# Supplementary Note: Residue Edits in a Designed Minibinder Against a Prolyl-tRNA Synthetase Associated Domain-Containing Protein

## The target and its site

The target is a prolyl-tRNA synthetase associated domain-containing protein from Alcaligenes; the sequence shown may be one domain of it. Its relatives include the editing domains that clear mischarged tRNA.

Target sequence: MMFDTHPIAPHEWQSVYGFKEWTQETLLAYLNQAGIRFELVSHAAVFTMADSAELSIALSGRRCKNLLLRDKKSRVFFLVVLAPETSIDLAALGQLMGAGRLSLCPAEQMYELLHVMSGALSPFALIGDAQAHKVRLLWDASLSGEDLFLFHPLRNTATVSISQENFSQFLALTGHLMETLAIPSRPHPVSA

The site combines three kinds of surface. Target helices supply Trp13, Val16, Tyr17, Gln24, Glu25, Thr26, Leu28, Ala29, Asn32 and Gln33. Target strands add Leu40, Ser42 and Ala158, and loops add Met2, Phe3 and Arg155. Greasy and aromatic patches therefore sit beside polar and charged groups.

The binder is an 89-residue minibinder that meets this surface with one helix and several strands.

Starting design sequence: MSDELLTLKEALKYLKELVKDLDVMPFPAPYKDKDGEAMFNLTLIRYDENGNMKIVSTSFPALEIDDEAYVTEDELDEVFESALEKLYQ

This is the structural model for those sequences.
């Protein structure tokens, strides 16, 4: 491990290099220098789950669906990580979290908040929230048996494979709690 | 002068000059290893002609004076050249 005793916080690291917005390059340099291990593949932009499924053959790890949700007043934000096949029940989740009705965060607001485009959203975007902590991370309990995950490193032209242990180290550095719960889901539509 | 001591800020400035005509991004960082020894890491990043990211990372000893890490210009040159060679392999 490169930073054994005193890992530098993201904002301190950011201050050293004098940049405002995290990029794929600064994120990956930071992970490497923080002793967070990962594997990386560069690829053409991924826009659909079908594209993502083809990519999973090239790298080991669990593909995840990543959604940024907000309440009506845009005062509470949830980054929800769940299985790609799961249809989230937003009304039920809002009730469960005591947040009222939730909706998908519009792309412009997502960019203002986390500086990522919707196609590149992943938990790595939380590095942009490491001081403000405006976003809570909700982790679907169905993922608890997985040891290895596939996430975009702030661009949809690359994918990182990262272990649960290394991802936990990342969250410890950003100061985000992984809130594990059974995310409410809707049944898949059946052909009638 | 090759034995000149550089702080982190000075090392970053020095490395930026070394890469000014290269498509390479340098990230020097001080740290303490598990034995409490002052160290520097140098991470270099570039994209190859196919758009694939290449990363090289190497660690080397630092000098610690008043809780601040220093590296000699000679060692930084040596480490940079070695890392750069690996980056293009």
């Amino acid at each position: 491990m490169m930073f054994d005793t005193h890992p530098i916080a993201p904002h301190e690291w950011q201050s050293v290099y004098g940049f405002k917005e995290w990029t794929q390059e600064t994120l990956l340099a930071y992970l490497n220098q923080a002793g967070i291990r990962f594997e990386l593949v560069s690829h053409a932009a991924v826009f659909t789950m079908a594209d993502s499924a083809e990519l999973s053959i090239a790298l080991s790890g669990r593909r995840c669906k990543n959604l940024l949700l907000r309440d009506k007043k845009s005062r509470v934000f949830f980054l929800v990580v769940l299985a790609p096949e799961t249809s989230i029940d937003l009304a039920a989740l809002g009730q469960l979290m005591g947040a009222g009705r939730l909706s998908l965060c519009p792309a412009e607001q997502m960019y203002e908040l986390l500086h990522v485009m919707s196609g590149a959203l992943s938990p790595f975007a939380l590095i942009g929230d490491a001081q403000a902590h405006k976003v809570r991370l909700l982790w679907d309990a169905s993922l608890s048996g997985e040891d290895l995950f596939l996430f975009h490193p702030l661009r949809n032209t690359a994918t990182v494979s990262i272990s649960q242990e290394n991802f936990s180290q990342f969250l410890a550095l950003t100061g985000h709690l992984m809130e594990t719960l059974a995310i409410p889901s809707r049944p898949h539509p059946v052909s009638a | 002068m090759s034995d000149e001591l550089l702080t982190l800020k000075e090392a970053l400035k020095y490395l930026k000059e070394l890469v000014k005509d290269l498509d390479v991004m340098p990230f020097p960082a001080p740290y303490k290893d598990k034995d409490g020894e002052a160290m520097f890491n140098l991470t270099l990043i570039r994209y190859d002609e196919n758009g694939n990211m290449k990363i090289v990372s190497t660690s080397f000893p630092a000098l610690e004076i008043d809780d601040e890490a220093y590296v000699t210009e000679d060692e930084l040159d040596e480490v940079f050249e070695s890392a750069l060679e690996k980056l293009y392999q």

In the starting model, binder Phe27 lies against target Trp13, Tyr17, Thr26 and Ala29, while binder Tyr47 hydrogen-bonds to target Gln24 and Glu25. Each design below edits the running best, meaning the best design so far, and is compared with it. Both the structures and the binding effects are computed estimates, and none has been tested at the bench.

## Strand 1 of the binder, facing target Glu25 and the N-terminal loop

The first design makes one edit, M25F. Binder Met25 sits on strand 1, where its side chain rests against target Glu25. The M25F change is predicted to hurt binding, so the starting design remains the running best. The new phenylalanine has no position the model is sure of, and the contact with Glu25 is no longer dependable. A likely reason is that the rigid ring fits this spot less readily than the flexible methionine.

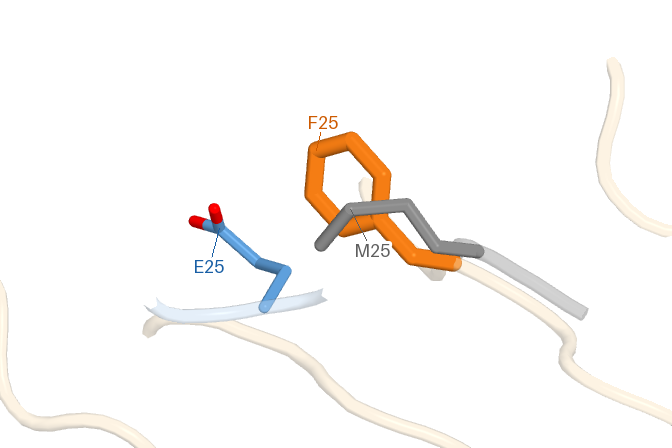
Close-up of M25F, with the old side chain in gray, the new one in orange and the target's Glu25 in blue. In every panel, a dashed line is a polar contact in that particular model; a bond that most other predictions lack is treated as absent in the text.

The next design pairs K32Q with K34N. Binder Lys32, on strand 1, only grazes target Met2, Asp4 and Thr5, and binder Lys34, in the loop that follows, has no lasting contact. The predicted outcome of K32Q with K34N is no real change in binding to the target, and neither edit is kept. Gln32 now lies against target Met2 and Phe3, while Asn34 still touches nothing steadily. The new contact may simply be offset by the loss of positive charge near Asp4.

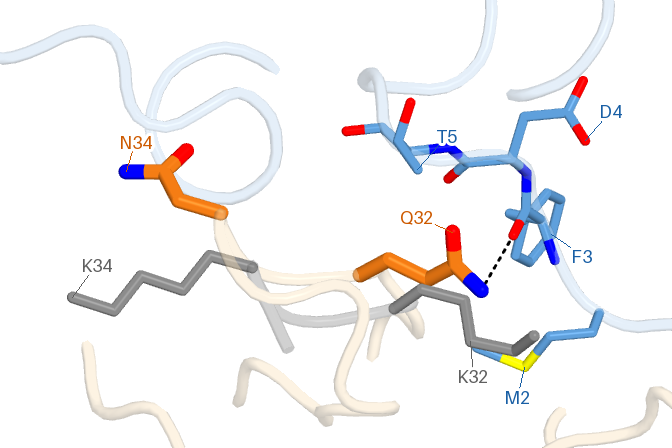
Close-up of K32Q and K34N, with target residues Met2, Phe3, Asp4 and Thr5.

## Strand 3 and helix 1 of the binder

Two edits on strand 3 come together here, M53L and I55M. Binder Met53 nestles against target Gln24, Glu25, Leu28 and Leu40, and its backbone hydrogen-bonds to target Ser42. Binder Ile55 makes only slight contact with target Leu28. My guess, from the model, is that M53L with I55M strengthens binding, and both edits are carried forward. Leu53 keeps the backbone bond to Ser42 and its contacts with Gln24 and Leu28, but gives up Glu25 and Leu40. Met55 now reaches Leu28 and Phe38. More nonpolar contact from position 55 may help, though the pair cannot be separated here.

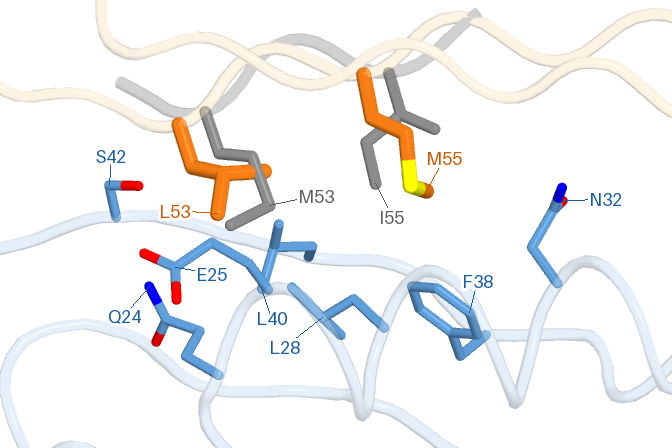
Close-up of M53L and I55M, with target residues Gln24, Glu25, Leu28, Asn32, Phe38, Leu40 and Ser42.

On helix 1, the following design makes K16R. Binder Lys16 has no steady partner on the target. What K16R does, basically, is boost predicted binding, and Arg16 joins the running best. Its side chain hydrogen-bonds to the backbone of target Tyr17, while binder Thr43 loses its contact with target Ala29. Arginine keeps the positive charge and offers more hydrogen-bonding groups than lysine, which probably favors the new bond.

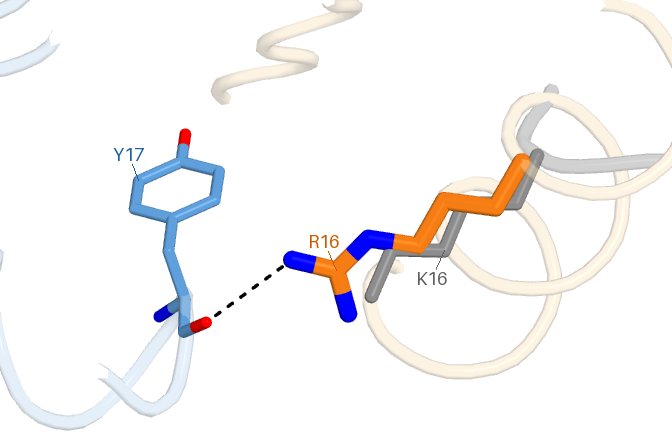
Close-up of K16R, with target residue Tyr17.

## The neighboring strands 1 and 2 of the binder

Attention returns to strand 1 with A29V. In the running best, binder Ala29 touches target Phe3 and Gln33. The A29V change is predicted to hurt binding, and alanine stays. Val29 still meets Gln33, trades Phe3 for target Trp13 and Tyr17, and leaves binder Pro28 leaning on Tyr17 as well. The contact list, if anything longer, does not account for the loss; the extra bulk may crowd the site.

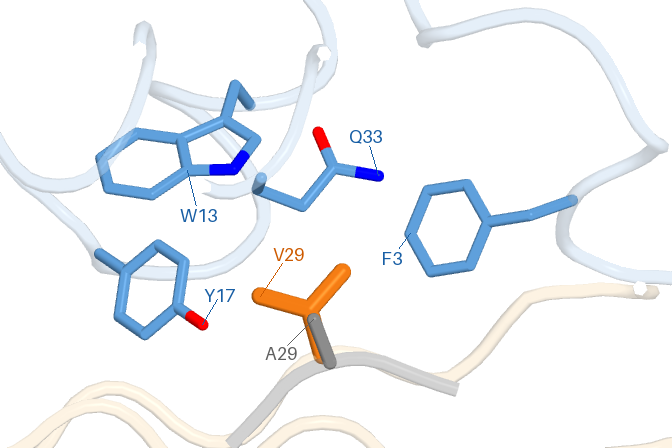
Close-up of A29V, with target residues Phe3, Trp13, Tyr17 and Gln33.

The next design makes T43F, on strand 2. Binder Thr43 hydrogen-bonds to target Asn32 and Gln33. The predicted outcome of T43F is a gain in binding to the target, and Phe43 is carried forward. The polar bonds give way to contact with target Leu28, Ala29 and Asn32. Around it, binder Asn41 moves its hydrogen bond from Gln33 to Asn32, binder Ile45 gains Leu28, binder Leu53 loses Leu28, and binder Met55 swaps target Phe38 for Leu40. A large nonpolar ring probably suits Leu28 and Ala29 better than a small polar side chain does.

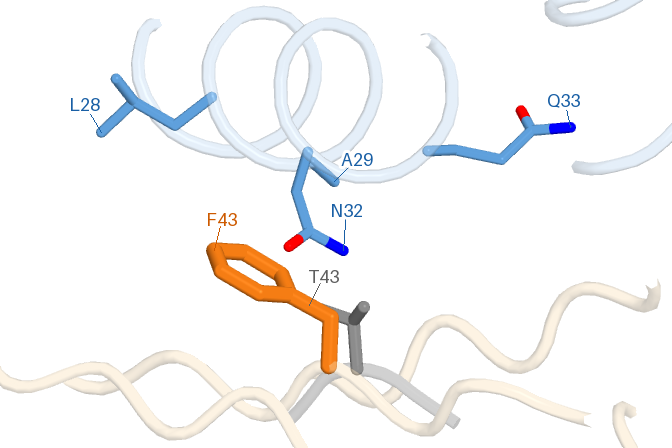
Close-up of T43F, with target residues Leu28, Ala29, Asn32 and Gln33.

## Around the target's N-terminal loop

P30G and E64R are made together. Binder Pro30, on strand 1, has no steady contact, and binder Glu64, on strand 4, lies against target Phe3. My guess, from the model, is that P30G with E64R leaves binding unchanged, so neither is adopted. The backbones of Gly30 and binder Lys32 both hydrogen-bond to the backbone of Phe3, Arg64 shifts to target Met2, and binder Glu68 hydrogen-bonds to the backbone of target Met1. These additions bring no predicted benefit, and the contacts do not say why.

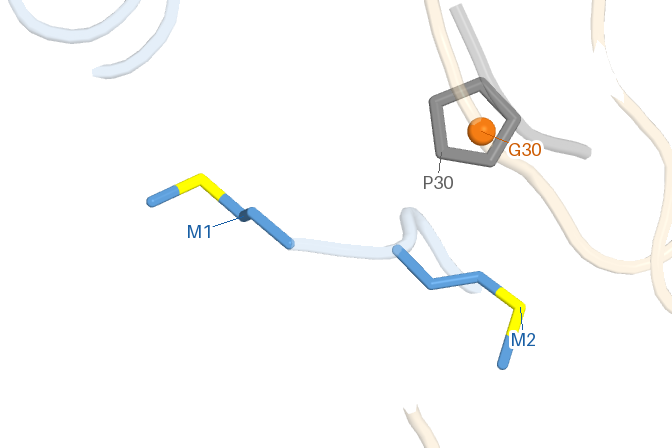
Close-up of P30G, with target residues Met1 and Met2.

The following design makes K32R. In the running best, binder Lys32 leans on target Phe3. What K32R does, basically, is leave predicted binding as it was, and lysine is retained. Arg32 keeps the same neighbor and the same positive charge, which fits the lack of change.

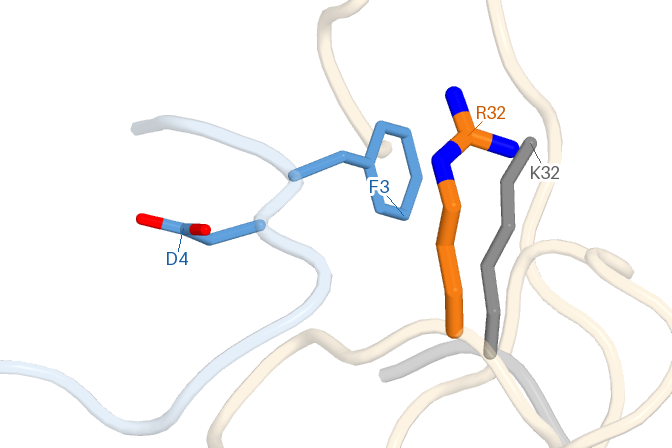
Close-up of K32R, with target residues Phe3 and Asp4.

## Positions 43 and 53 of the binder

F43T and L53M are introduced as a pair. Binder Phe43 covers target Leu28, Ala29 and Asn32; binder Leu53 touches Gln24 and Leu40 and holds its backbone bond to Ser42. The combined F43T and L53M change is predicted to hurt binding badly, and the running best stands. Thr43 keeps only a hydrogen bond to Asn32. Met53 retains its partner's contacts and adds Leu28, but binder Asn41 loses its bond to Asn32, and binder Ile45 and Met55 both lose Leu28. Loss of the nonpolar ring at 43 is a plausible cause, although this design does not isolate it.

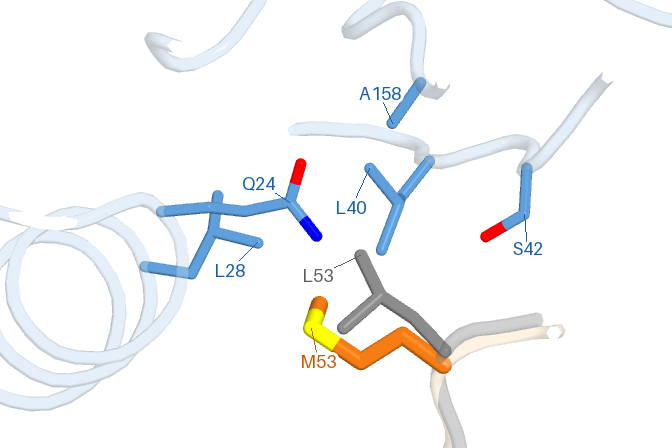
Close-up of L53M, with target residues Gln24, Leu28, Leu40, Ser42 and Ala158.

Another pair follows, F43Y with E64R. The starting contacts are those of binder Phe43 with Leu28, Ala29 and Asn32, and of binder Glu64 with Phe3. The predicted outcome of F43Y with E64R is a loss of binding to the target, and both are set aside. Tyr43 touches the same three target residues, and Arg64 moves to Met2. Binder Ala29 gains Phe3 and Glu68 bonds to the backbone of Met1, while binder Met55 loses Leu28. Tyrosine's added hydroxyl may be unwelcome beside nonpolar neighbors, but the two edits remain entangled.

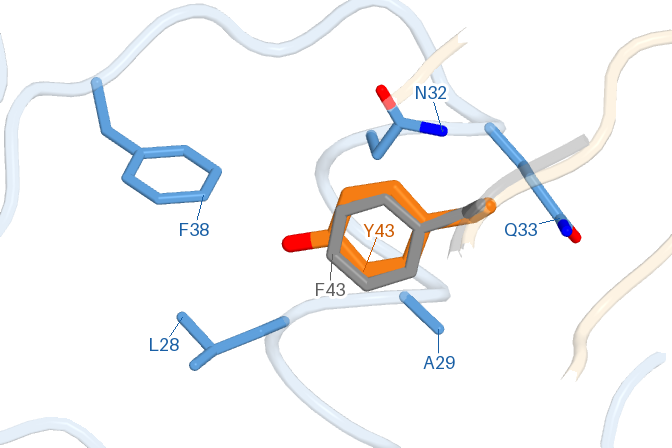
Close-up of F43Y, with target residues Leu28, Ala29, Asn32, Gln33 and Phe38.

## The far end of strand 3, and helix 1 again

The next design makes N52E. Binder Asn52, on strand 3, sits against target Ser42. My guess, from the model, is that N52E leaves binding unchanged, and asparagine stays. Glu52 still meets Ser42, while binder Ala29 picks up Trp13 and binder Met55 picks up Phe38. Both side chains are polar, as is Ser42, so the tolerance is unsurprising.

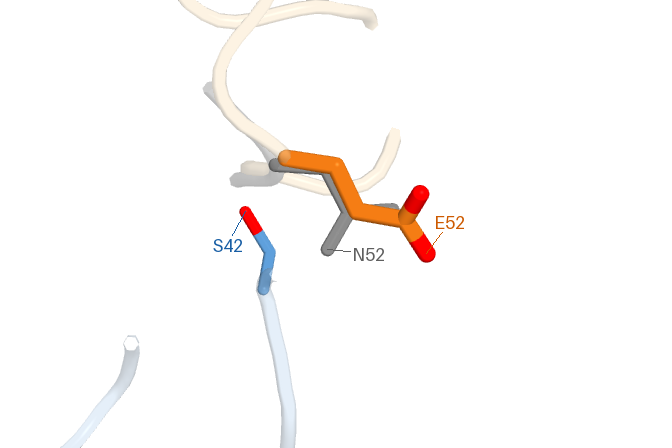
Close-up of N52E, with target residue Ser42.

On helix 1 comes L8M. Binder Leu8 makes only light contact with target Val16 and Tyr17. What L8M does, basically, is leave predicted binding as it was, and leucine is kept. Met8 sits more firmly against both residues, yet no gain follows. The two side chains are similarly nonpolar, which may be why the swap matters so little.

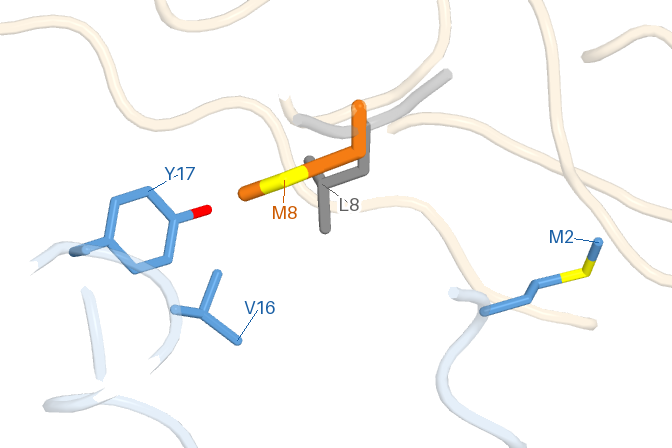
Close-up of L8M, with target residues Met2, Val16 and Tyr17.

## Strands 1 and 3, then the binder's outer strands

P28K and L53I are made in one design. The backbone of binder Pro28 hydrogen-bonds to target Tyr17, and binder Leu53 has its contacts with Gln24 and Leu40 plus the backbone bond to Ser42. The combined P28K and L53I change is predicted to hurt binding severely, and neither edit enters the running best. The model places neither new residue with confidence, so the anchoring at both sites is in doubt. Which edit does the damage cannot be told.

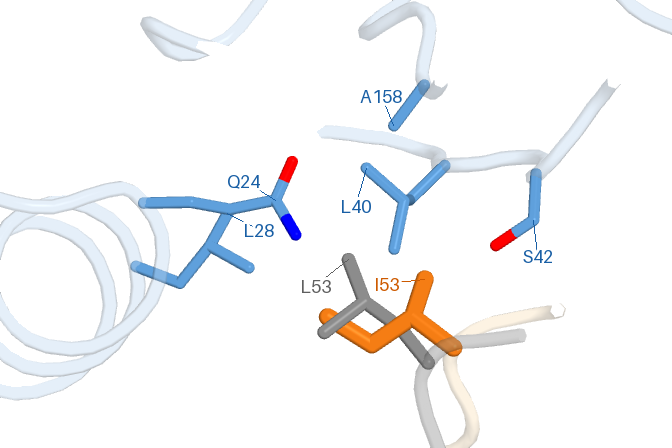
Close-up of L53I, with target residues Gln24, Leu28, Leu40, Ser42 and Ala158.

The following design combines L53M with E64D. Binder Leu53 has the contacts just described, and binder Glu64 lies against Phe3. The predicted outcome of L53M with E64D is no real change in binding to the target, so the running best is unaltered. Met53 keeps everything and adds Leu28, and Asp64 stays on Phe3. Small exchanges occur elsewhere, with binder Phe27 trading Trp13 for Glu25 and binder Ile45 losing Leu28. Both edits preserve the character of the side chain, one nonpolar and one negative.

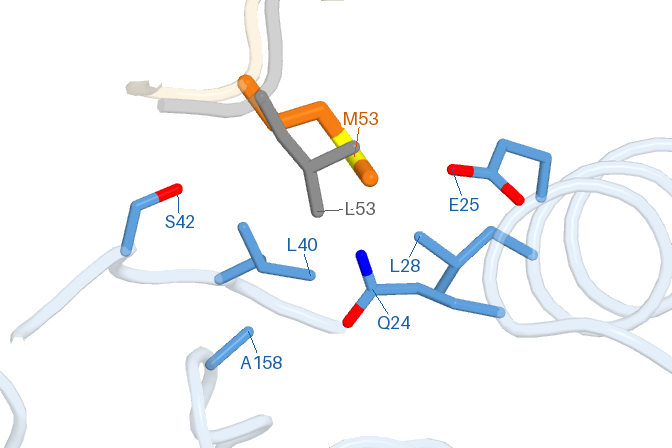
Close-up of L53M, with target residues Gln24, Glu25, Leu28, Leu40, Ser42 and Ala158.

M55K and E68M come next, together. Binder Met55 rests on target Leu28 and Leu40, and binder Glu68, on strand 5, brushes Met2 and Phe3. My guess, from the model, is that M55K with E68M leaves binding unchanged, and neither is retained. Lys55 lies against Phe38 instead, and Met68 settles on Met1. Lysine's long carbon chain can still make nonpolar contact, which may explain the tolerance.

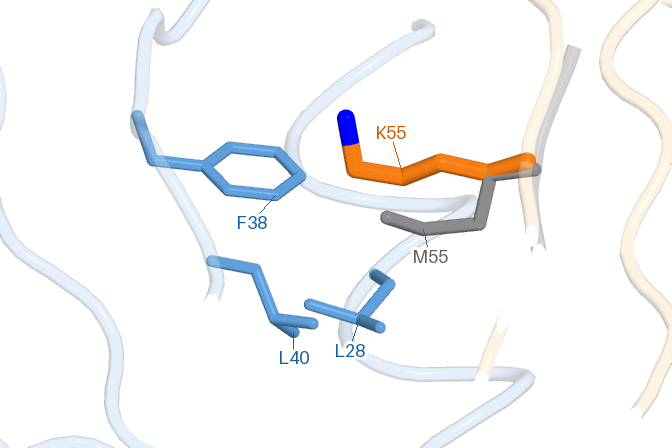
Close-up of M55K, with target residues Leu28, Phe38 and Leu40.

## Position 43, helix 1 and strand 5

F43S is made alone. Binder Phe43 again covers Leu28, Ala29 and Asn32. What F43S does, basically, is reduce predicted binding, and by a wide margin, so phenylalanine stays. Ser43 has just a hydrogen bond to Asn32, binder Asn41 loses its own bond there, and binder Ile45 and Met55 lose Leu28 and Leu40 respectively. The small polar side chain probably leaves the nonpolar patch poorly covered.

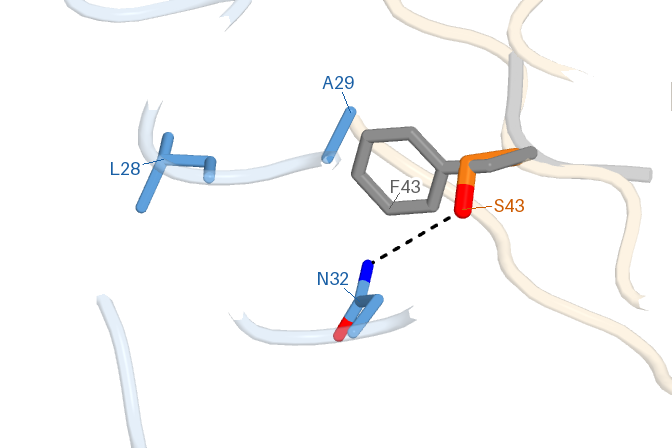
Close-up of F43S, with target residues Leu28, Ala29 and Asn32.

The next design makes L12M, on helix 1. Binder Leu12 sits against target Tyr17. The L12M change is predicted to be neutral for binding, and leucine is kept. Met12 holds the same contact, as a similarly nonpolar side chain might. Binder Arg16 loses its bond to the Tyr17 backbone, while binder Ala29 and Lys32 gain contacts with Phe3.

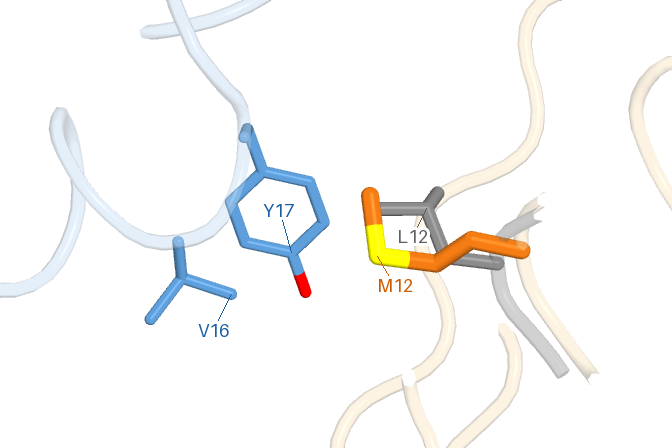
Close-up of L12M, with target residues Val16 and Tyr17.

The next design makes E68Q. Binder Glu68 only skims target Met2 and Phe3. The predicted outcome of E68Q is no real change in binding to the target, and glutamate remains. Gln68 has just a faint contact with Met1, so losing the charge appears to matter little here.

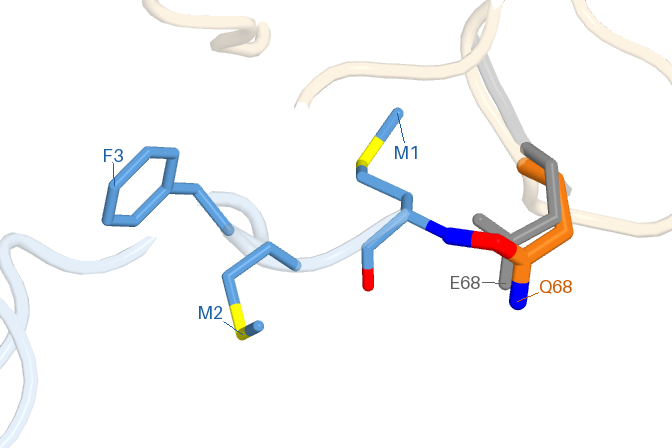
Close-up of E68Q, with target residues Met1, Met2 and Phe3.

## The overall best design

The overall best is the running best at this point, carrying K16R, T43F, M53L and I55M. It is predicted to bind far better than the starting design.

Final design sequence: MSDELLTLKEALKYLRELVKDLDVMPFPAPYKDKDGEAMFNLFLIRYDENGNLKMVSTSFPALEIDDEAYVTEDELDEVFESALEKLYQ

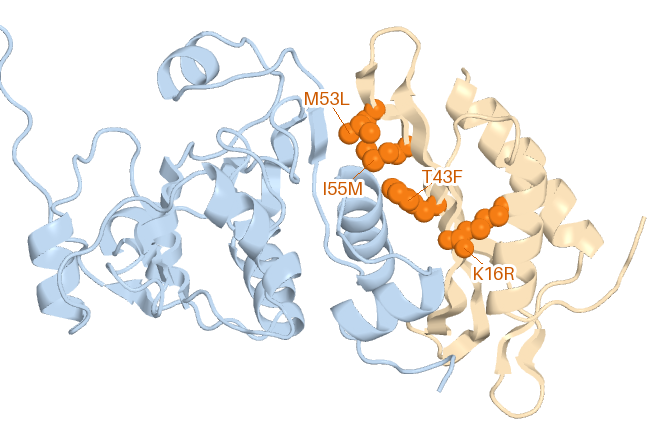
The whole final complex, target in pale blue and binder in pale orange, with the side chains that differ from the start shown as orange spheres.

## What this target wants from a binder

The clearest lesson is at binder position 43, facing target Leu28, Ala29 and Asn32. The predictions favor phenylalanine there. Serine alone costs a great deal, and threonine is the weaker choice when phenylalanine replaces it. Tyrosine also looks unfavorable, though it was tried only alongside E64R.

On strand 1, the predictions favor methionine over phenylalanine at 25 and small alanine over valine at 29. Proline at 28 and the backbone bond beside it deserve caution, since P28K fails only in company with L53I. At 53, leucine and methionine both appear workable, whereas isoleucine is suspect but not isolated. Methionine at 55 belongs to a helpful pair, yet lysine there is tolerated alongside E68M.

Arginine at 16 is favored over lysine, although its bond to Tyr17 can vanish in a model without a predicted penalty. Nonpolar side chains serve at 8 and 12, and polar ones at 52. Positions 32, 64 and 68, near the target's N-terminal loop, tolerate several changes, so extra contacts there promise little. Binder Phe27 and Tyr47 touch many target residues in the final model, but no edit tests them. Overall, the predictions favor a nonpolar core over Leu28 and Ala29, and advise against small polar residues at its center or added bulk at 29.